The starting design is a 117-residue nanobody that sits against its target, a DUF2442 domain-containing protein from the Terrabacteria group, mainly through CDR2. All complexes here are models, so every binding outcome is a prediction rather than a measurement.

Target sequence: MTISTSSDALAHPRAATVTVEASSLRVAVEDGREISVPLAWFDWLAKATDDQRRDFTLIGGGAGIWWEALDDGISVPRLFGLPEDI

Starting nanobody: QVQLQESGGGLVQPGGSLRLSCAASGFTISNYNMRWYRQAPGEEREFVAFIVKHHGLLNYADSVKGRFTISRDNGKNTLYLQMNSLKPEDTAVYFCVARLPSGGYSWGQGTQVTVSS

Structure prediction before any mutation:
Amino acid sequence: MTISTSSDALAHPRAATVTVEASSLRVAVEDGREISVPLAWFDWLAKATDDQRRDFTLIGGGAGIWWEALDDGISVPRLFGLPEDI
Amino acid sequence: QVQLQESGGGLVQPGGSLRLSCAASGFTISNYNMRWYRQAPGEEREFVAFIVKHHGLLNYADSVKGRFTISRDNGKNTLYLQMNSLKPEDTAVYFCVARLPSGGYSWGQGTQVTVSS
């Protein structure tokens, strides 16, 4: 039995739930962590309408949050100060 | 003037590999969302993969995930598509695509990939 699996999961966070709030983006990660960041960090998202902000998909198994209509996205590992991954 | 020039296409047997290149001129590739699309005869253009400007977030079509890898070399201003484990259904013209600031797209001329025994 190996016990390194949860350490690998912490290094490769994947979004389970993404919630767009009035001024923030809340991301619940599959490993149990949660982070909330200002929408203003992402000017392309901050300029968008509420409907556009909510129209996202998860990509790379949750490694990314993608807004097709805005042609941009957010790396989930990068929110935690980690290198981007797939 | 923005230009994209694909190369590296060819005839390959099933299970083989090819590496496509897309040389960009007239703009700095890392400042733009870049994509690969493909089009088989009689079909609509199909998304293959993208890489997002600056931070490099990646995405792949389900049909190529695990077999294809998109990358860029900012020093050479070149986009790549490494295609492994090629199948006959991968036969298509492959296009390098940049999303312009105007909201439009700039397309390369395409490079033919043929997977056949």

Numbering runs sequentially along each chain, not by an antibody scheme. In and around CDR2, the binder's Phe50, Val52, Leu57 and Asn59 cover a strand surface that includes the target's Ile59 and Trp66, while binder residues 55, 56 and 58 reach its tail at Glu84 and Ile86. Asn33 and Arg35 in CDR1 and Arg99 in CDR3 converge on the target's Asp71.

## Variant 1

What does Asn59His do in CDR2? Predicted binding is about the same. Histidine rests on the target's Ile59 as asparagine does, while the binder's Phe50 loses contact with Ile59 and its Val52 with Trp66. The starting design remains the working design.

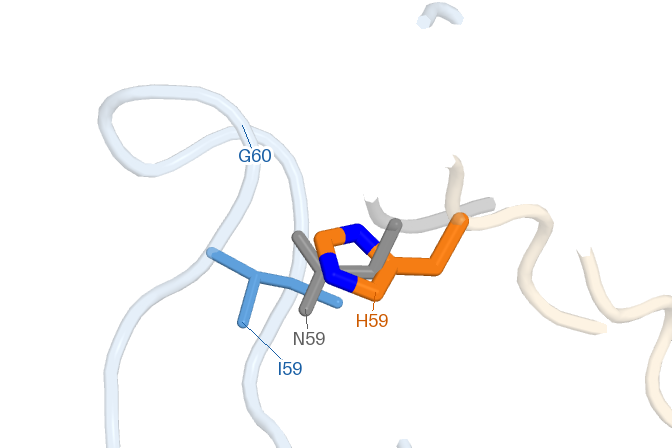
Asn59His (old side chain gray, new orange) beside target Ile59 and Gly60 (blue). Only one of the repeated predictions is pictured each time, with dashes for its possible hydrogen bonds; the description keeps to bonds found in a majority of the models.

## Variant 2

How do Gly56Asn and Asn59Glu fare together? The modelled interaction gets stronger, and this becomes the working design. Asn56 keeps the backbone hydrogen bond to target Glu84 and adds contact with Ile86. Glu59 stays against target Ile59 and bonds to the Gly60 backbone, as binder Leu58 now does too. These gains appear to outweigh losses such as the salt bridge from binder Arg35 to Asp71, though neither substitution can be credited alone.

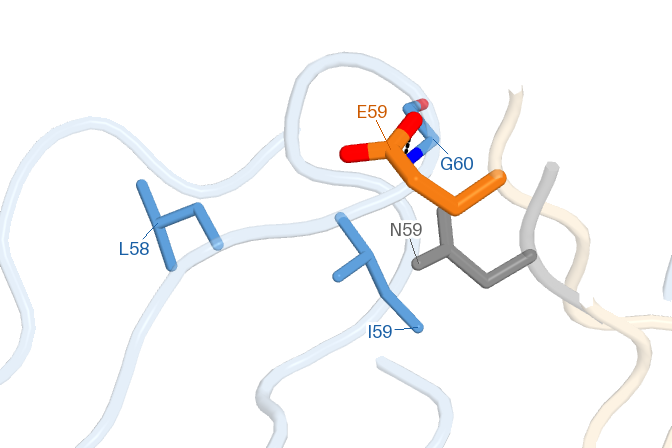
Asn59Glu with target Leu58, Ile59 and Gly60.

## Variant 3

What follows from Phe50Tyr with Arg99Met? The variant is predicted to bind far more weakly, with no reliable pose. Phe50 lies against target Trp66, and Arg99 forms salt bridges with Glu68 and Asp71. Either the added hydroxyl or the lost charge could be responsible.

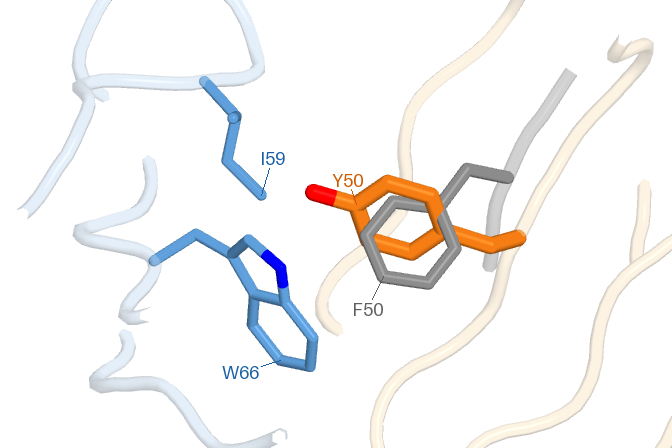
Phe50Tyr with target Ile59 and Trp66.

## Variant 4

What about Leu57Tyr with Glu59Ser? The pair is computed to be strongly unfavorable, leaving the placement uncertain. Leu57 fits against target Ala63, Gly64 and Ser75, where tyrosine may be too bulky, and serine may be too short for Glu59's bond to Gly60.

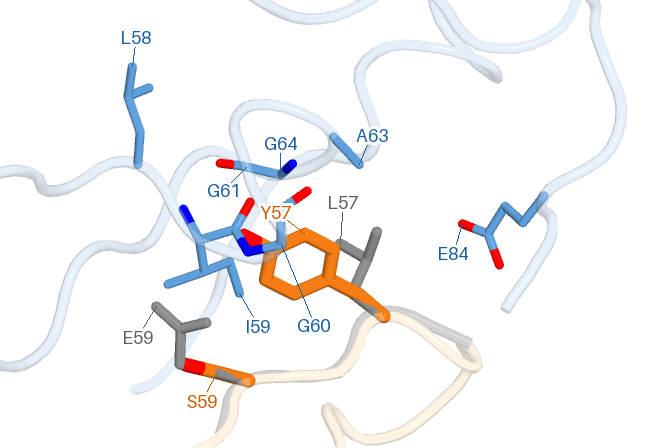
Leu57Tyr and Glu59Ser, laid onto the earlier pose, with target residues including Ile59, Gly60, Ala63 and Gly64.

## Variant 5

How does the binder respond to Glu59Asn and Arg99Leu? The modelled interaction gets much weaker, and no dependable pose emerges. Leucine cannot make Arg99's salt bridges to target Glu68 and Asp71. Since the starting design accommodates Asn59, lost charge at 99 is a plausible but unisolated cause.

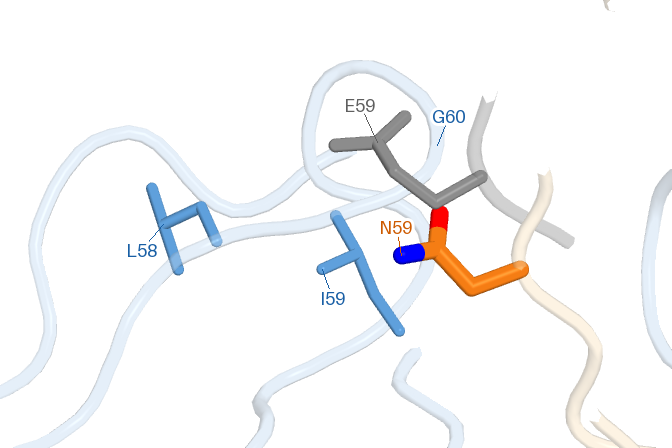
Glu59Asn with target Leu58, Ile59 and Gly60.

## Variant 6

What does Glu59Leu do alone? The variant is predicted to bind far more weakly, with its position unresolved. Leucine might seem a natural partner for target Ile59, but it cannot hydrogen-bond to Gly60 as glutamate does. The site seems to prefer a polar tip.

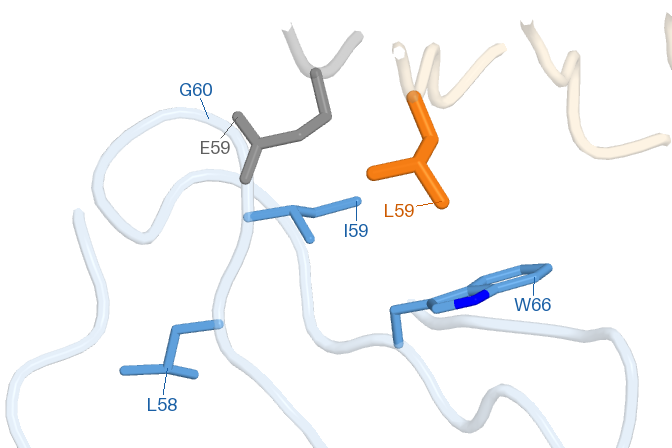
Glu59Leu with target Leu58, Ile59, Gly60 and Trp66.

## Variant 7

What happens with Phe50Ile? It is computed to be strongly unfavorable, and the complex has no trustworthy arrangement. Isoleucine is hydrophobic too, but probably cannot match the flat face that phenylalanine offers target Trp66.

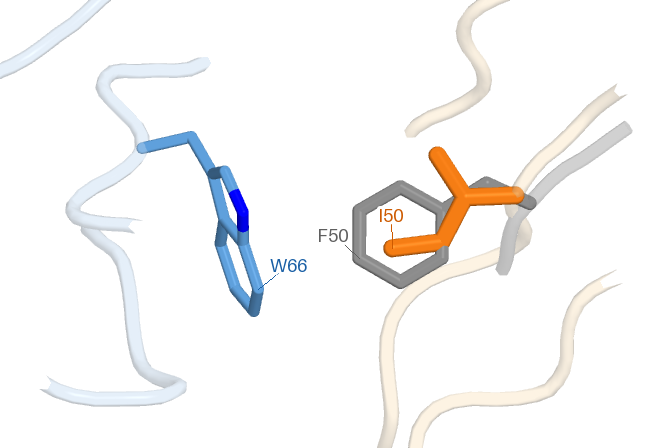
Phe50Ile beside target Trp66.

## Variant 8

How does Asn33His play out in CDR1? The modelled interaction gets weaker. Histidine still touches target Trp66 and bonds to the Asp71 backbone, but loses asparagine's hydrogen bond to the Asp71 side chain. Leaning on that acid seems a poor substitute for bonding to it.

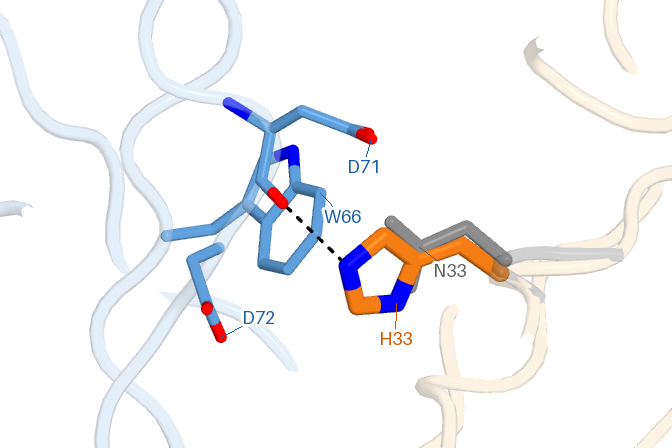
Asn33His with target Trp66, Asp71 and Asp72.

## Variant 9

What is the effect of Glu59Phe? The variant is predicted to bind more weakly. The ring touches target Ile59 and Ile86 but gives up the Gly60 bond, and the pose shifts. New contacts with target Glu84 apparently fail to offset lost links from binder Asn33 to Trp66, Arg35 to Glu68 and His55 to Arg78.

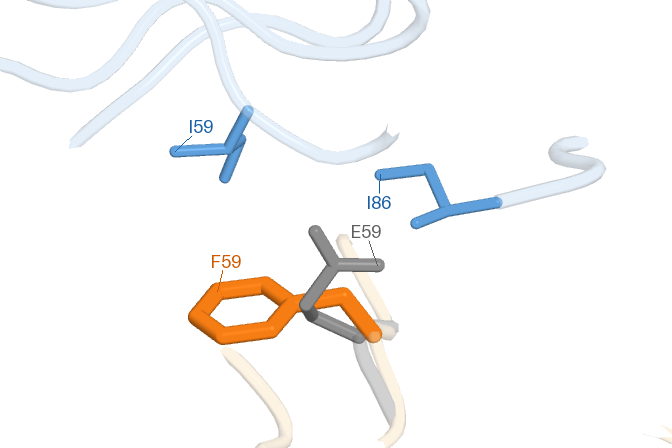
Glu59Phe with target Ile59 and Ile86, the old binder laid onto the new pose.

## Variant 10

Where does Phe50Val lead? The modelled interaction gets much weaker, with no settled pose. Valine is smaller still than isoleucine, reinforcing the inference that target Trp66 needs a broad aromatic partner.

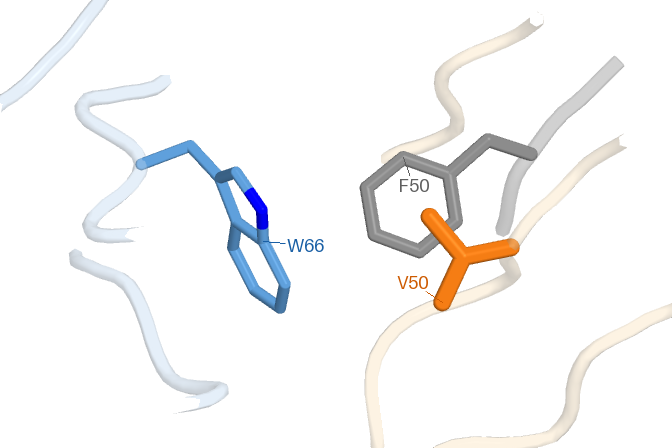
Phe50Val beside target Trp66.

## Variant 11

What does Arg35Ser do in CDR1? It is computed to be unfavorable, and the pose is uncertain. In the working design Arg35 forms a salt bridge with target Glu68, which short, neutral serine cannot reproduce.

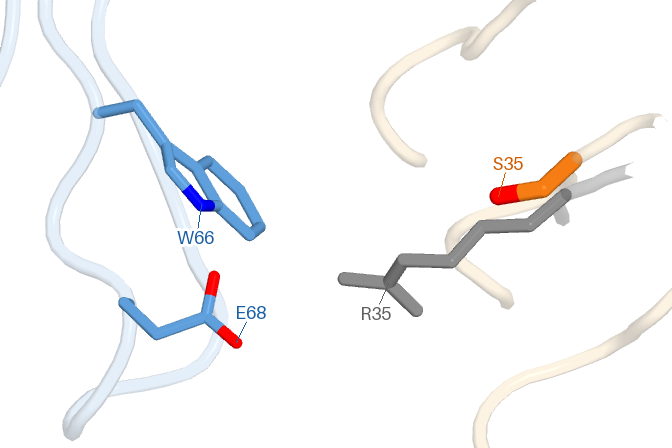
Arg35Ser with target Trp66 and Glu68.

## Variant 12

How do Phe50Arg and Arg99Asn combine? The variant is predicted to bind far more weakly and cannot be placed reliably. It removes both the ring against target Trp66 and the charge facing Glu68 and Asp71, so either loss may matter.

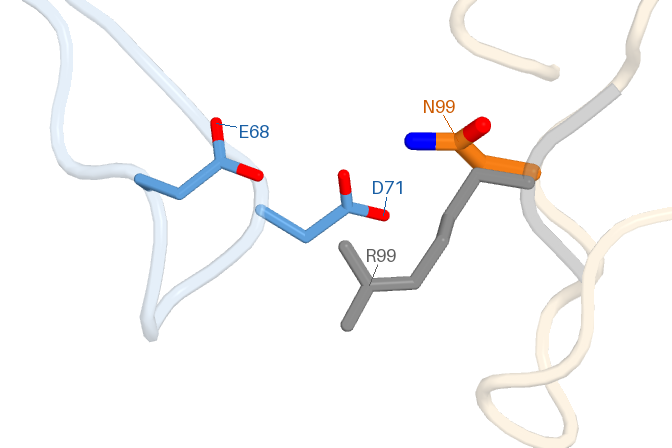
Arg99Asn, laid onto the earlier pose, with target Glu68 and Asp71.

## Variant 13

What comes of Asn56Thr? The modelled interaction gets weaker. Threonine keeps the backbone bond to target Glu84 and adds a second hydrogen bond there, but drops the Ile86 contact, while binder His55 loses its hold on Arg78. The extra bond seemingly does not repay those losses.

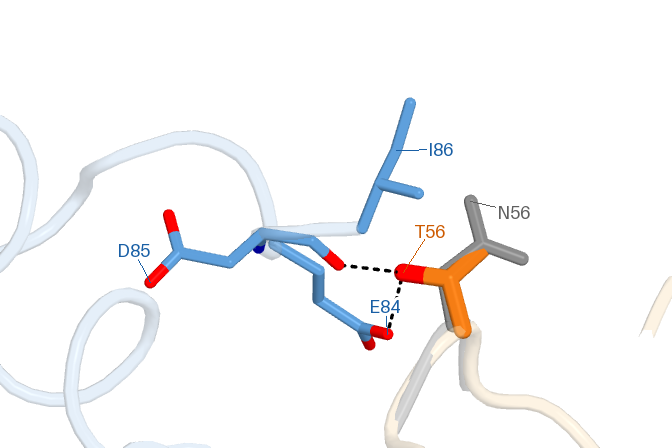
Asn56Thr with target Glu84, Asp85 and Ile86.

## Variant 14

How does His55Phe compare? The variant is predicted to bind more weakly. Phenylalanine lies against target Ser75, Arg78 and Glu84 but cannot make histidine's hydrogen bonds to the last two, and binder Asn56 loses its Glu84 bond. The ring's nitrogens appear to matter between these charged residues.

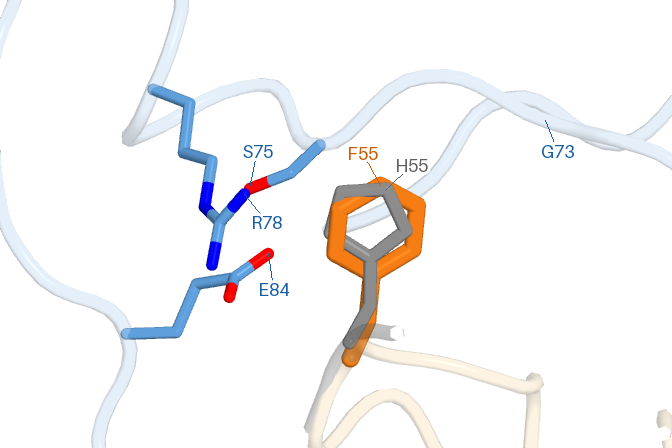
His55Phe with target Gly73, Ser75, Arg78 and Glu84.

## Variant 15

What results from Phe50Tyr with Tyr105Val in CDR3? The pair is computed to be strongly unfavorable, without a credible pose. Tyr105 only grazes target Glu68, so suspicion falls on the hydroxyl added near Trp66, although Phe50Tyr is never tested alone.

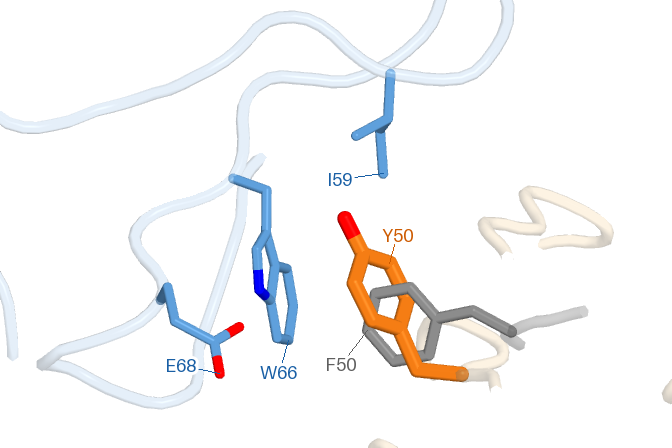
Phe50Tyr with target Ile59, Trp66 and Glu68.

## Variant 16

What does Leu58Arg do in CDR2? The variant is predicted to bind more tightly and becomes the working design. Binder Phe50 regains contact with target Ile59. Yet Arg58 only brushes target Gly60 and Ile86, and the bonds from binder positions 58 and 59 to Gly60 disappear, so the contacts do not clearly explain the gain.

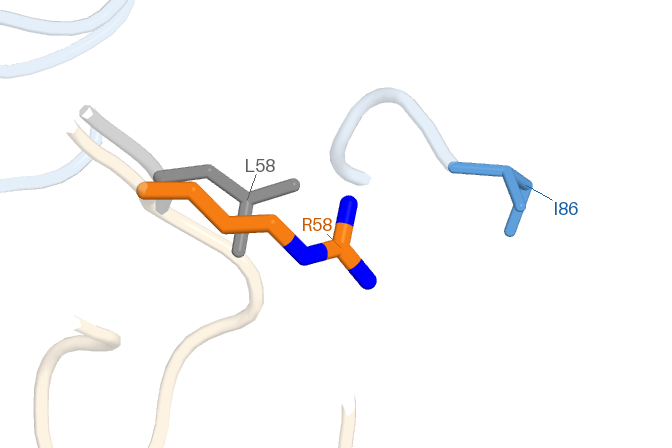
Leu58Arg beside target Ile86.

## Variant 17

How does Arg35Gln fare? The modelled interaction gets much weaker. Arg35 now forms its salt bridge with target Asp71, whereas glutamine makes no lasting contact. Together with the serine result, this suggests that the position needs a positive charge with reach.

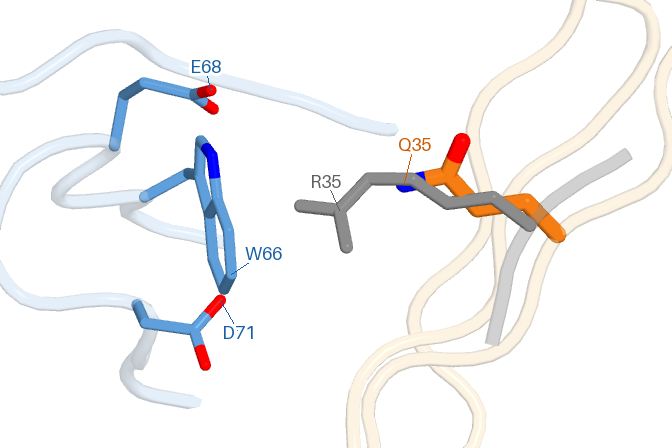
Arg35Gln with target Trp66, Glu68 and Asp71.

## Variant 18

What about His55Asn with Glu59Leu? The variant is predicted to bind far more weakly, and its pose is in doubt. Asparagine may not span target Arg78 and Glu84 as histidine does. However, Glu59Leu, facing target Ile59, is strongly unfavorable alone in an earlier design and could account for the drop.

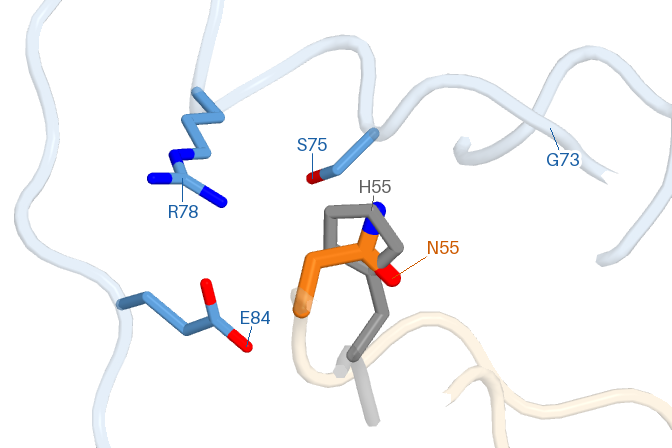
His55Asn with target Gly73, Ser75, Arg78 and Glu84.

## Variant 19

What does Asn33Thr do? It is computed to be favorable and is carried forward. Threonine keeps the contact with target Trp66 and the bond to Asp71's side chain, giving up the one to its backbone. Binder Lys53 takes over that backbone bond and forms a salt bridge with Asp71 as Arg99 loses its own, and Arg58 bonds to the target's Ile86 backbone. The compact threonine may leave room for the lysine.

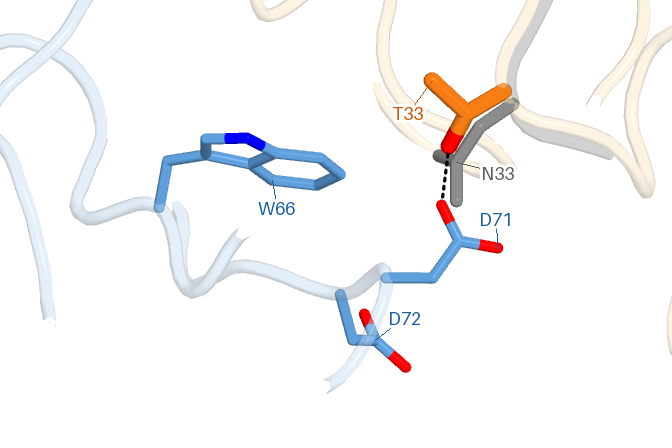
Asn33Thr with target Trp66, Asp71 and Asp72.

## The final design and what the target wants

The best design overall is variant 19, carrying Asn33Thr, Gly56Asn, Leu58Arg and Asn59Glu. It is predicted to bind far more tightly than the start, with a confidently modelled interface.

Final nanobody: QVQLQESGGGLVQPGGSLRLSCAASGFTISNYTMRWYRQAPGEEREFVAFIVKHHNLREYADSVKGRFTISRDNGKNTLYLQMNSLKPEDTAVYFCVARLPSGGYSWGQGTQVTVSS

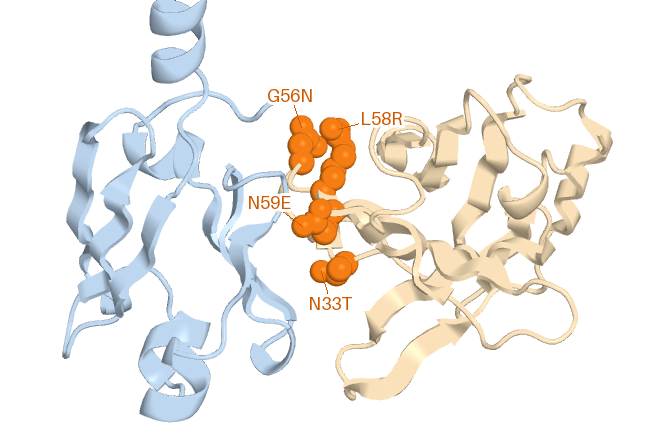
The final complex, target pale blue and binder pale orange, with side chains that differ from the start as orange spheres.

The predictions favor a hydrophobic center ringed by polar contacts. At the center, binder Phe50 covers target Trp66 and Ile59, flanked by Val52 and by Leu57 against Ala63, Gly64 and Ser75. Toward the acidic Glu68 and Asp71, they favor arginine at binder position 35 and a small hydrogen-bonding residue at 33, supported by Lys53. Arg99 seems worth keeping, though it is never changed alone.

Along the binder's CDR2, the models favor histidine at 55 for target Arg78 and Glu84, asparagine at 56 and arginine at 58 near the target's tail, and a polar residue such as glutamate at 59. They argue against aliphatic replacements at 50, neutral ones at 35, histidine at 33, phenylalanine at 55, threonine at 56 and hydrophobic side chains at 59.